# Tuning a helical minibinder against a CopY/TcrY repressor

The target is a copper transport repressor of the CopY/TcrY family from Fructobacillus. All structures and effects described here are computed, and none has been confirmed by experiment.

Target sequence: MNITDTEQAIMRIIWTKKQATGREIITEAQLSHDWSSSTIKTLIRRLTDKGMITVDKSKSVFTYLPAVSENDATDDQAKRLFESVCDAYKGTLLTELIQSEPLSQSDIVKMQEILANRAKTAPKQVDCHCLHEDMDEACAMHAH

Starting binder, 63 residues: GPPLLTLAQAELLLQLHLLFATHRYRQRLRAGEDPGAARRRYRRRLDEIQRRYERDVREIRAR

The two are predicted to dock like this:
Amino acid sequence: MNITDTEQAIMRIIWTKKQATGREIITEAQLSHDWSSSTIKTLIRRLTDKGMITVDKSKSVFTYLPAVSENDATDDQAKRLFESVCDAYKGTLLTELIQSEPLSQSDIVKMQEILANRAKTAPKQVDCHCLHEDMDEACAMHAH
Amino acid sequence: GPPLLTLAQAELLLQLHLLFATHRYRQRLRAGEDPGAARRRYRRRLDEIQRRYERDVREIRAR
């Protein structure tokens, strides 16, 4: 699911509170953003339409709950950013992330197990369509 | 062979590091860590990420 930065800010409020009324979301969002109540209500509606939150209408005041966990949304966002990279560069970016991000010893052991298994069937080279030897002009324009 | 890091890829790496740093910070708050300590750790990590990005850009532009 692709959500905007402003929608992400609303989700962070709901994840932090576990559940929230529209008033609670508006109050919290306006502490750090210059958004109208109307704008915030529009963002809530968009998130509901995207399946990111659900609404409990059983009481006089609507309560909004996350339909997607913060971990799953973060994982999805990272996958989307990573997918924007040409396949031939993904190994370089993963290597940079492994070198620069904090990792526990158990994280490293798990990565070693995954890599050992993947090595059994990995190709010798991963092609990037934008930089392939038989490239078309559209792919060449994306090399920058 | 494919080129090393480009400016677009350096920016993408920056965005991934920021995403992970923010997520880790929020997880520490959820786990009940002292908010002041978690925020100081987060700010230090953000500074490291920014300095890494600036270094990467300088090296790329010096090519």

The binder lays its first helix along a largely helical surface. Its Leu12, Leu13, Leu16, Leu19 and Phe20 cover a hydrophobic patch that includes target Ala78, Leu81, Val85 and Leu97. To one side, binder His23, Arg26, Gln27 and Arg30 meet a polar region around target Arg12, Glu70 and Asn71. Along another edge, binder Arg24 and Arg45 form salt bridges with target Glu101.

Each design is built on and compared with the baseline, the best sequence so far.

## 1. Gln15→Arg and Arg24→Lys

This pair is predicted to be neutral, so the starting design remains the baseline. Arg15 rests against target Leu81 as glutamine does. Lys24 keeps the positive charge but loses the salt bridge to target Glu101 and the contact with Pro102, which suggests that those interactions add little.

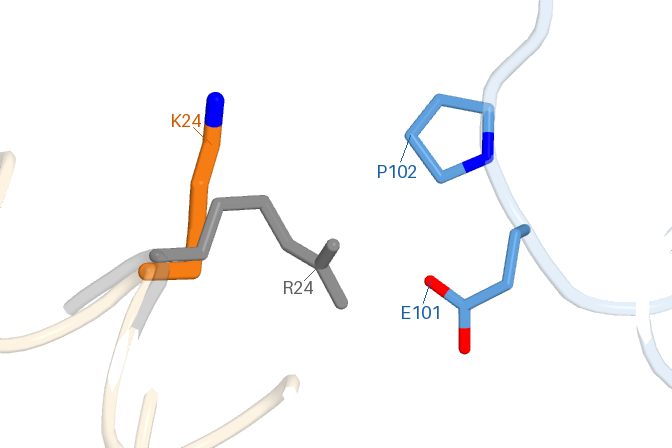
Arg24→Lys, with the old side chain in gray, the new one in orange, and target Glu101 and Pro102 in blue. Only one of the repeated predictions is pictured each time, with dashes for its possible hydrogen bonds; the text counts only contacts that most of the models share.

## 2. His17→Gln and Leu19→Tyr

The design is predicted to bind worse and is set aside. In the baseline, His17 hydrogen-bonds to target Ser100 and Glu101, while Leu19 nestles among target Thr74, Gln77 and Ala78. Tyrosine may be too bulky there, but the model cannot place this variant reliably, so that is conjecture.

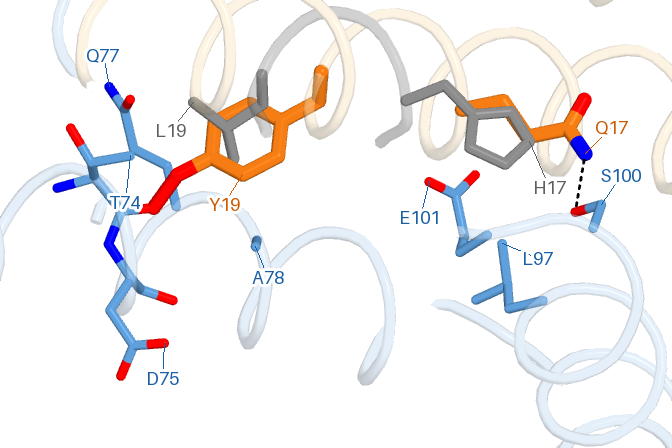
Leu19→Tyr and His17→Gln, with target residues including Thr74, Gln77, Ala78, Ser100 and Glu101.

## 3. Leu4→Phe and Arg26→Lys

Together these substitutions are predicted to be deleterious. Beforehand, Leu4 only grazes target Tyr89, whereas Arg26 forms a salt bridge with target Glu70 and hydrogen-bonds to Thr16 and the backbone of Arg12. The new binding geometry is uncertain, and neither substitution can be singled out.

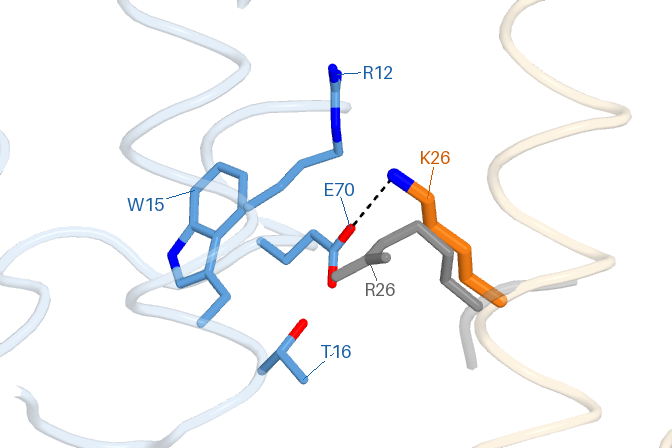
Arg26→Lys beside target Arg12, Trp15, Thr16 and Glu70.

## 4. Leu12→Val and His17→Thr

This design is predicted to bind far better and becomes the baseline. Val12 keeps leucine's contacts with target Leu81 and Val85. Thr17 gives up histidine's hydrogen bonds and merely brushes target Leu97, Ser100 and Glu101.

No added bond explains the gain. Smaller side chains may let the helix settle more comfortably, and interface hydrogen bonds do not always repay the cost of displacing water. The credit belongs to the pair.

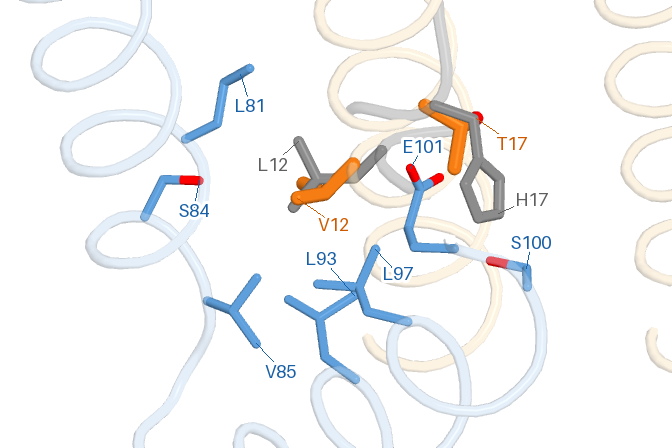
Leu12→Val and His17→Thr, with target residues including Leu81, Val85, Leu97, Ser100 and Glu101.

## 5. Val12→Thr and Gln27→Ser

Predicted binding is about the same, and the baseline stands. Threonine resembles valine in shape and still meets target Leu81 and Val85 despite its hydroxyl. The shorter Ser27 loses the hydrogen bond to target Asn71, apparently at little cost.

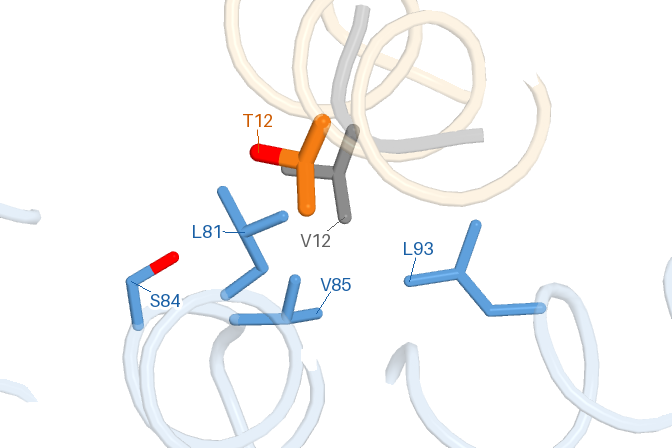
Val12→Thr near target Leu81, Ser84, Val85 and Leu93.

## 6. Leu5→Phe and Arg24→Glu

The model rates this combination neutral, and it is not kept. Leu5 lies against target Tyr89, while Phe5 instead meets target Thr92 and Glu96. Reversing the charge at binder position 24 removes its salt bridge to target Glu101, and binder Arg52 gains a hydrogen bond to target Ser100. These changes may be minor or may cancel.

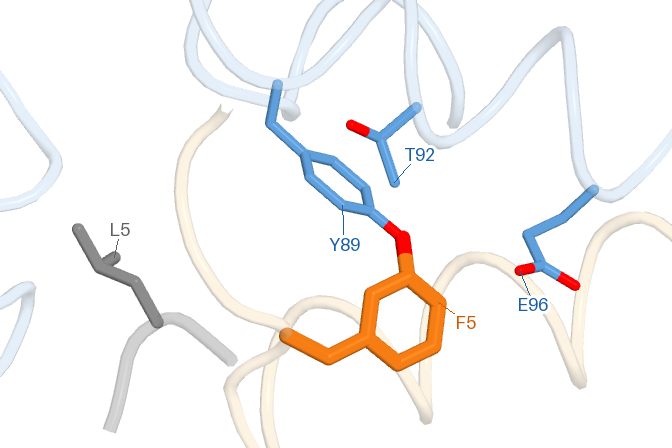
Leu5→Phe near target Tyr89, Thr92 and Glu96, with the old binder overlaid on the new pose.

## 7. Pro2→Ala and Leu16→Lys

By the model, this design is far less likely to bind. Pro2 has no lasting contact with the target, but Leu16 sits among target Ala78, Leu81 and Leu93. The variant has no dependable placement to inspect, though burying a charge in that hydrophobic patch is the likelier cause.

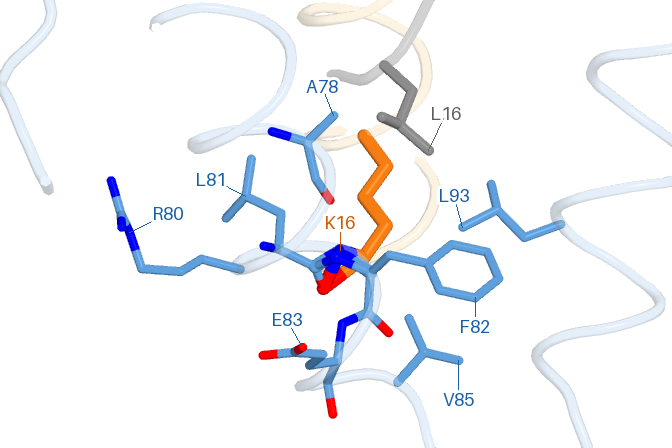
Leu16→Lys among target residues including Ala78, Leu81 and Leu93.

## 8. Arg24→Glu and Arg26→Thr

Replacing both arginines is predicted to be deleterious. Their salt bridges to target Glu101 and Glu70 disappear, and Thr26 retains only a contact with target Arg12. Binder Arg52 again bonds to target Ser100. Since Arg24→Glu is tolerated in design 6, suspicion leans toward threonine or the combination.

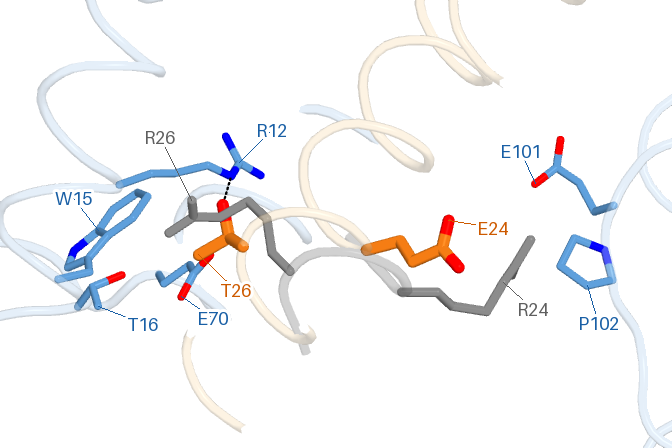
Arg26→Thr and Arg24→Glu, with target Arg12, Trp15, Thr16, Glu70, Glu101 and Pro102.

## 9. Val12→Ala and Arg30→Ala

The two alanines leave predicted binding essentially unchanged and are not carried forward. Ala12 loses target Leu81 and only skims Val85, while Ala30 drops the salt bridge to target Glu70. Binder Thr6 picks up a contact with target Glu137. Neither original side chain appears essential.

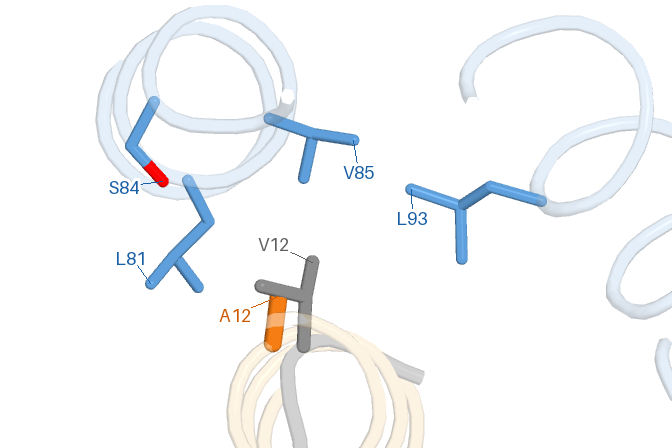
Val12→Ala facing target Leu81, Ser84, Val85 and Leu93.

## 10. Arg26→Lys and Arg45→Pro

This variant is predicted to bind far worse. Lys26 stays near the positive charge of target Arg12 but lacks arginine's bonds to target Glu70 and Thr16. Pro45 loses the links to target Glu101 and the Ser100 backbone, and may distort the binder's second helix. Either substitution could outweigh the contact gained between binder Thr6 and target Glu137.

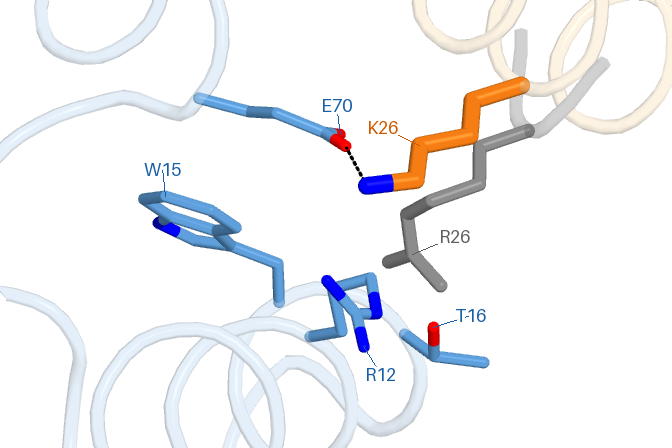
Arg26→Lys with target Arg12, Trp15, Thr16 and Glu70.

## 11. Leu5→Phe and His23→Tyr

The predicted effect is neutral, leaving the baseline in place. Phe5 loses target Tyr89 and this time finds no steady partner. Tyr23 preserves histidine's packing against target Glu70, Asn71 and Thr74, keeping the hydrogen bond to Asn71 but not to Thr74. Another polar ring seems acceptable here.

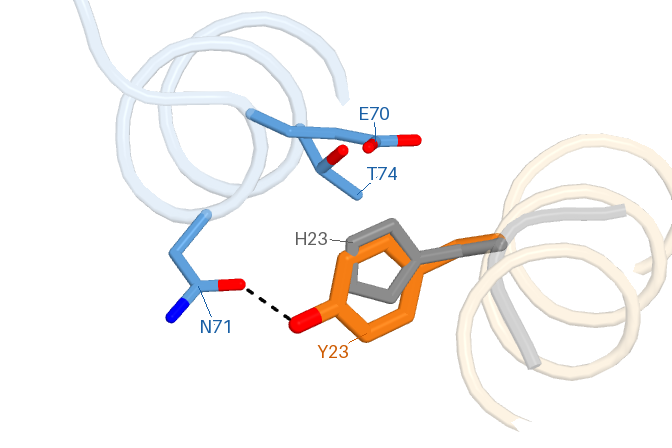
His23→Tyr beside target Glu70, Asn71 and Thr74.

## 12. Leu19→Ala and Gln27→Arg

These substitutions are predicted to be strongly deleterious. Alanine probably cannot fill leucine's space against target Thr74, Gln77 and Ala78, and arginine may fit poorly where glutamine bonds to target Asn71. Both readings are tentative because the modelled complex is unreliable.

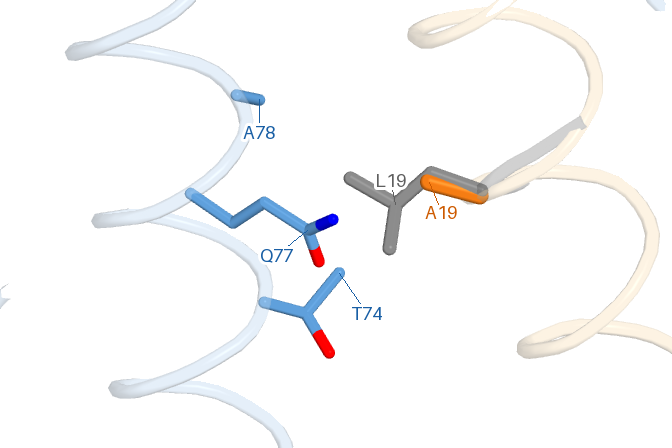
Leu19→Ala facing target Thr74, Gln77 and Ala78.

## 13. Arg26→Thr and Arg45→Met

The model makes this design much less likely to bind. Thr26 replaces arginine's network with just a hydrogen bond to target Glu70, and Met45 loses target Ser100 and Glu101. Methionine suits helices, so the large drops here and in design 10 suggest that Arg45's polar contacts matter, although both designs also alter position 26.

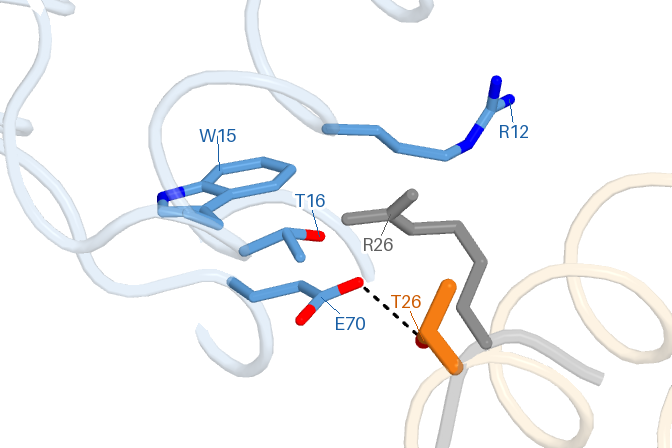
Arg26→Thr near target Arg12, Trp15, Thr16 and Glu70.

## 14. His23→Leu and Arg24→Tyr

Worse binding is predicted for this pair. Leu23 still touches target Glu70 and Thr74 but cannot make histidine's hydrogen bonds. Tyr24 loses target Glu101 and Pro102, while binder Thr6 gains target Glu137. Position 24 tolerates other replacements, so lost polarity at position 23 is a plausible cause.

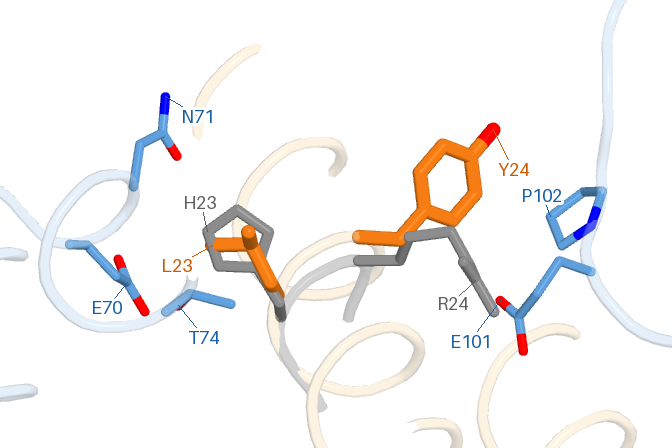
His23→Leu and Arg24→Tyr, with target Glu70, Asn71, Thr74, Glu101 and Pro102.

## 15. Pro3→Leu and Leu5→Met

The combination is predicted to be beneficial, and both substitutions join Val12 and Thr17 in the baseline. Where Pro3 only brushes target Tyr89 and Ala138, Leu3 rests against target Ala88. Met5 maintains leucine's contact with target Tyr89. The binder's N-terminal end may fit more snugly, though either substitution could be responsible.

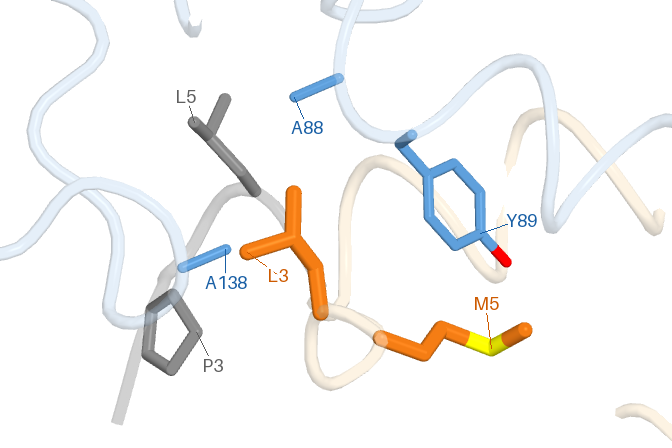
Pro3→Leu and Leu5→Met near target Ala88, Tyr89 and Ala138, with the old binder overlaid on the new pose.

## 16. His23→Pro and Arg63→His

This design is predicted to bind far worse. Binder position 63 has no steady partner before or after. Pro23 trades histidine's hydrogen bonds to target Asn71 and Thr74 for a contact with Glu70. Other contacts shift too: binder Leu3 leaves target Ala88, and binder Phe20 reaches target Thr74. That pattern is consistent with proline disturbing the main binding helix.

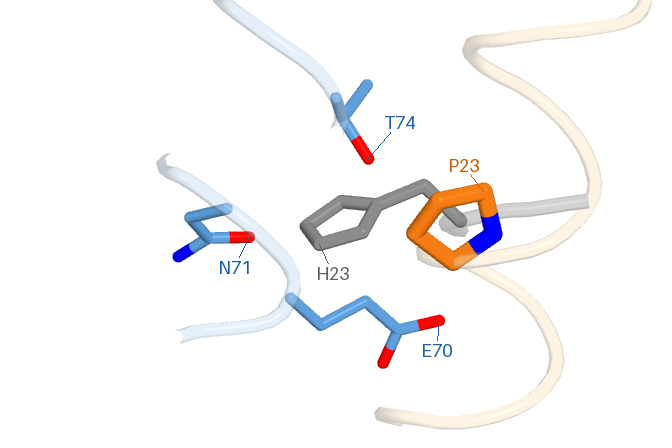
His23→Pro beside target Glu70, Asn71 and Thr74.

## 17. Thr6→His and Arg26→Val

By the model, this variant is more likely to bind, and it becomes the baseline. Thr6 lightly touches target residues 136 to 138, while His6 has no steady partner. Val26 stays against target Arg12 and Glu70, shedding arginine's polar bonds along with its repulsion from Arg12. Binder His23 and Gln27 now hydrogen-bond to target Glu70, although His23 loses its bond to target Asn71, binder Arg30 its salt bridge, and binder Leu3 its contact with target Ala88.

Charge removal alone seems insufficient, since both Thr26 designs fare worse. Valine's nonpolar packing and the rearranged bonds may make the difference, but a contribution from His6 cannot be excluded.

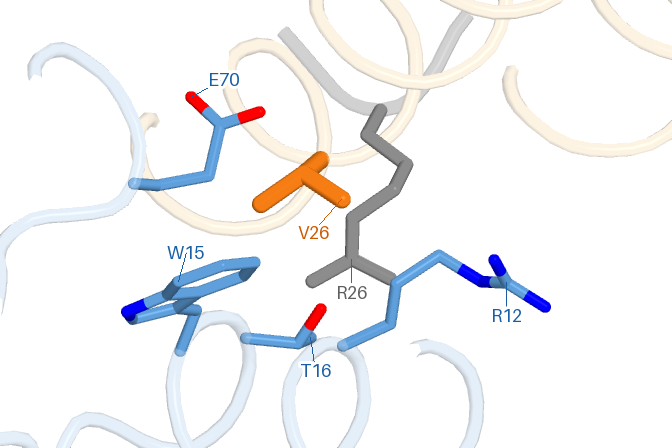
Arg26→Val with target Arg12, Trp15, Thr16 and Glu70.

## 18. Leu19→His and Val26→Leu

The pair is predicted to be strongly deleterious and is not kept. Histidine puts a polar ring where leucine meets target Thr74, Gln77 and Ala78, and Leu26 may crowd valine's site by target Arg12 and Glu70. Without a trustworthy placement, the cause stays open.

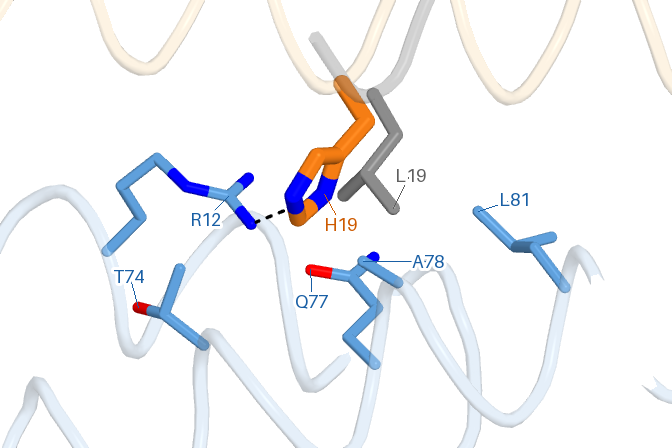
Leu19→His near target Arg12, Thr74, Gln77, Ala78 and Leu81.

## What this target wants from a binder

Design 17 ranks best overall and is predicted, with a confidently modelled interface, to bind far better than the start. It carries Pro3→Leu, Leu5→Met, Thr6→His, Leu12→Val, His17→Thr and Arg26→Val.

Final sequence: GPLLMHLAQAEVLLQLTLLFATHRYVQRLRAGEDPGAARRRYRRRLDEIQRRYERDVREIRAR

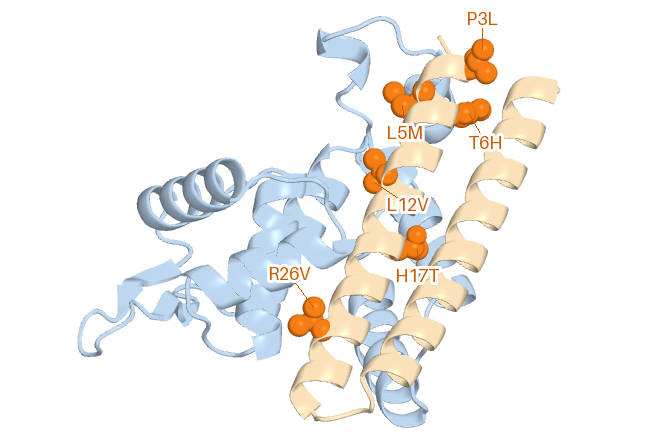
The final complex, with the target in pale blue, the binder in pale orange, and side chains that differ from the start as orange spheres.

The predictions favor an unbroken helix presenting a hydrophobic face to target Ala78, Leu81, Leu93 and Leu97. Binder Leu16 and Leu19 appear central, alongside Leu13 and Phe20, which are never varied. Beside them, compact side chains are favored at positions 12 and 17, with valine and threonine together giving the largest gain.

At the polar edges, the model prefers a hydrogen-bonding ring at binder position 23, near target Glu70 and Thr74, and arginine at position 45, reaching target Ser100 and Glu101. At position 26, next to target Arg12, valine is favored in company with His6, while designs with lysine, threonine or leucine fare worse. Hydrophobic Leu3 and Met5 help as a pair, and the salt bridges from binder positions 24 and 30 seem dispensable.

Because substitutions come in pairs, these preferences are inferences. With that caution, the predictions argue against a charge at binder position 16, alanine or a polar ring at 19, a nonpolar residue at 23, and proline in the middle of either helix.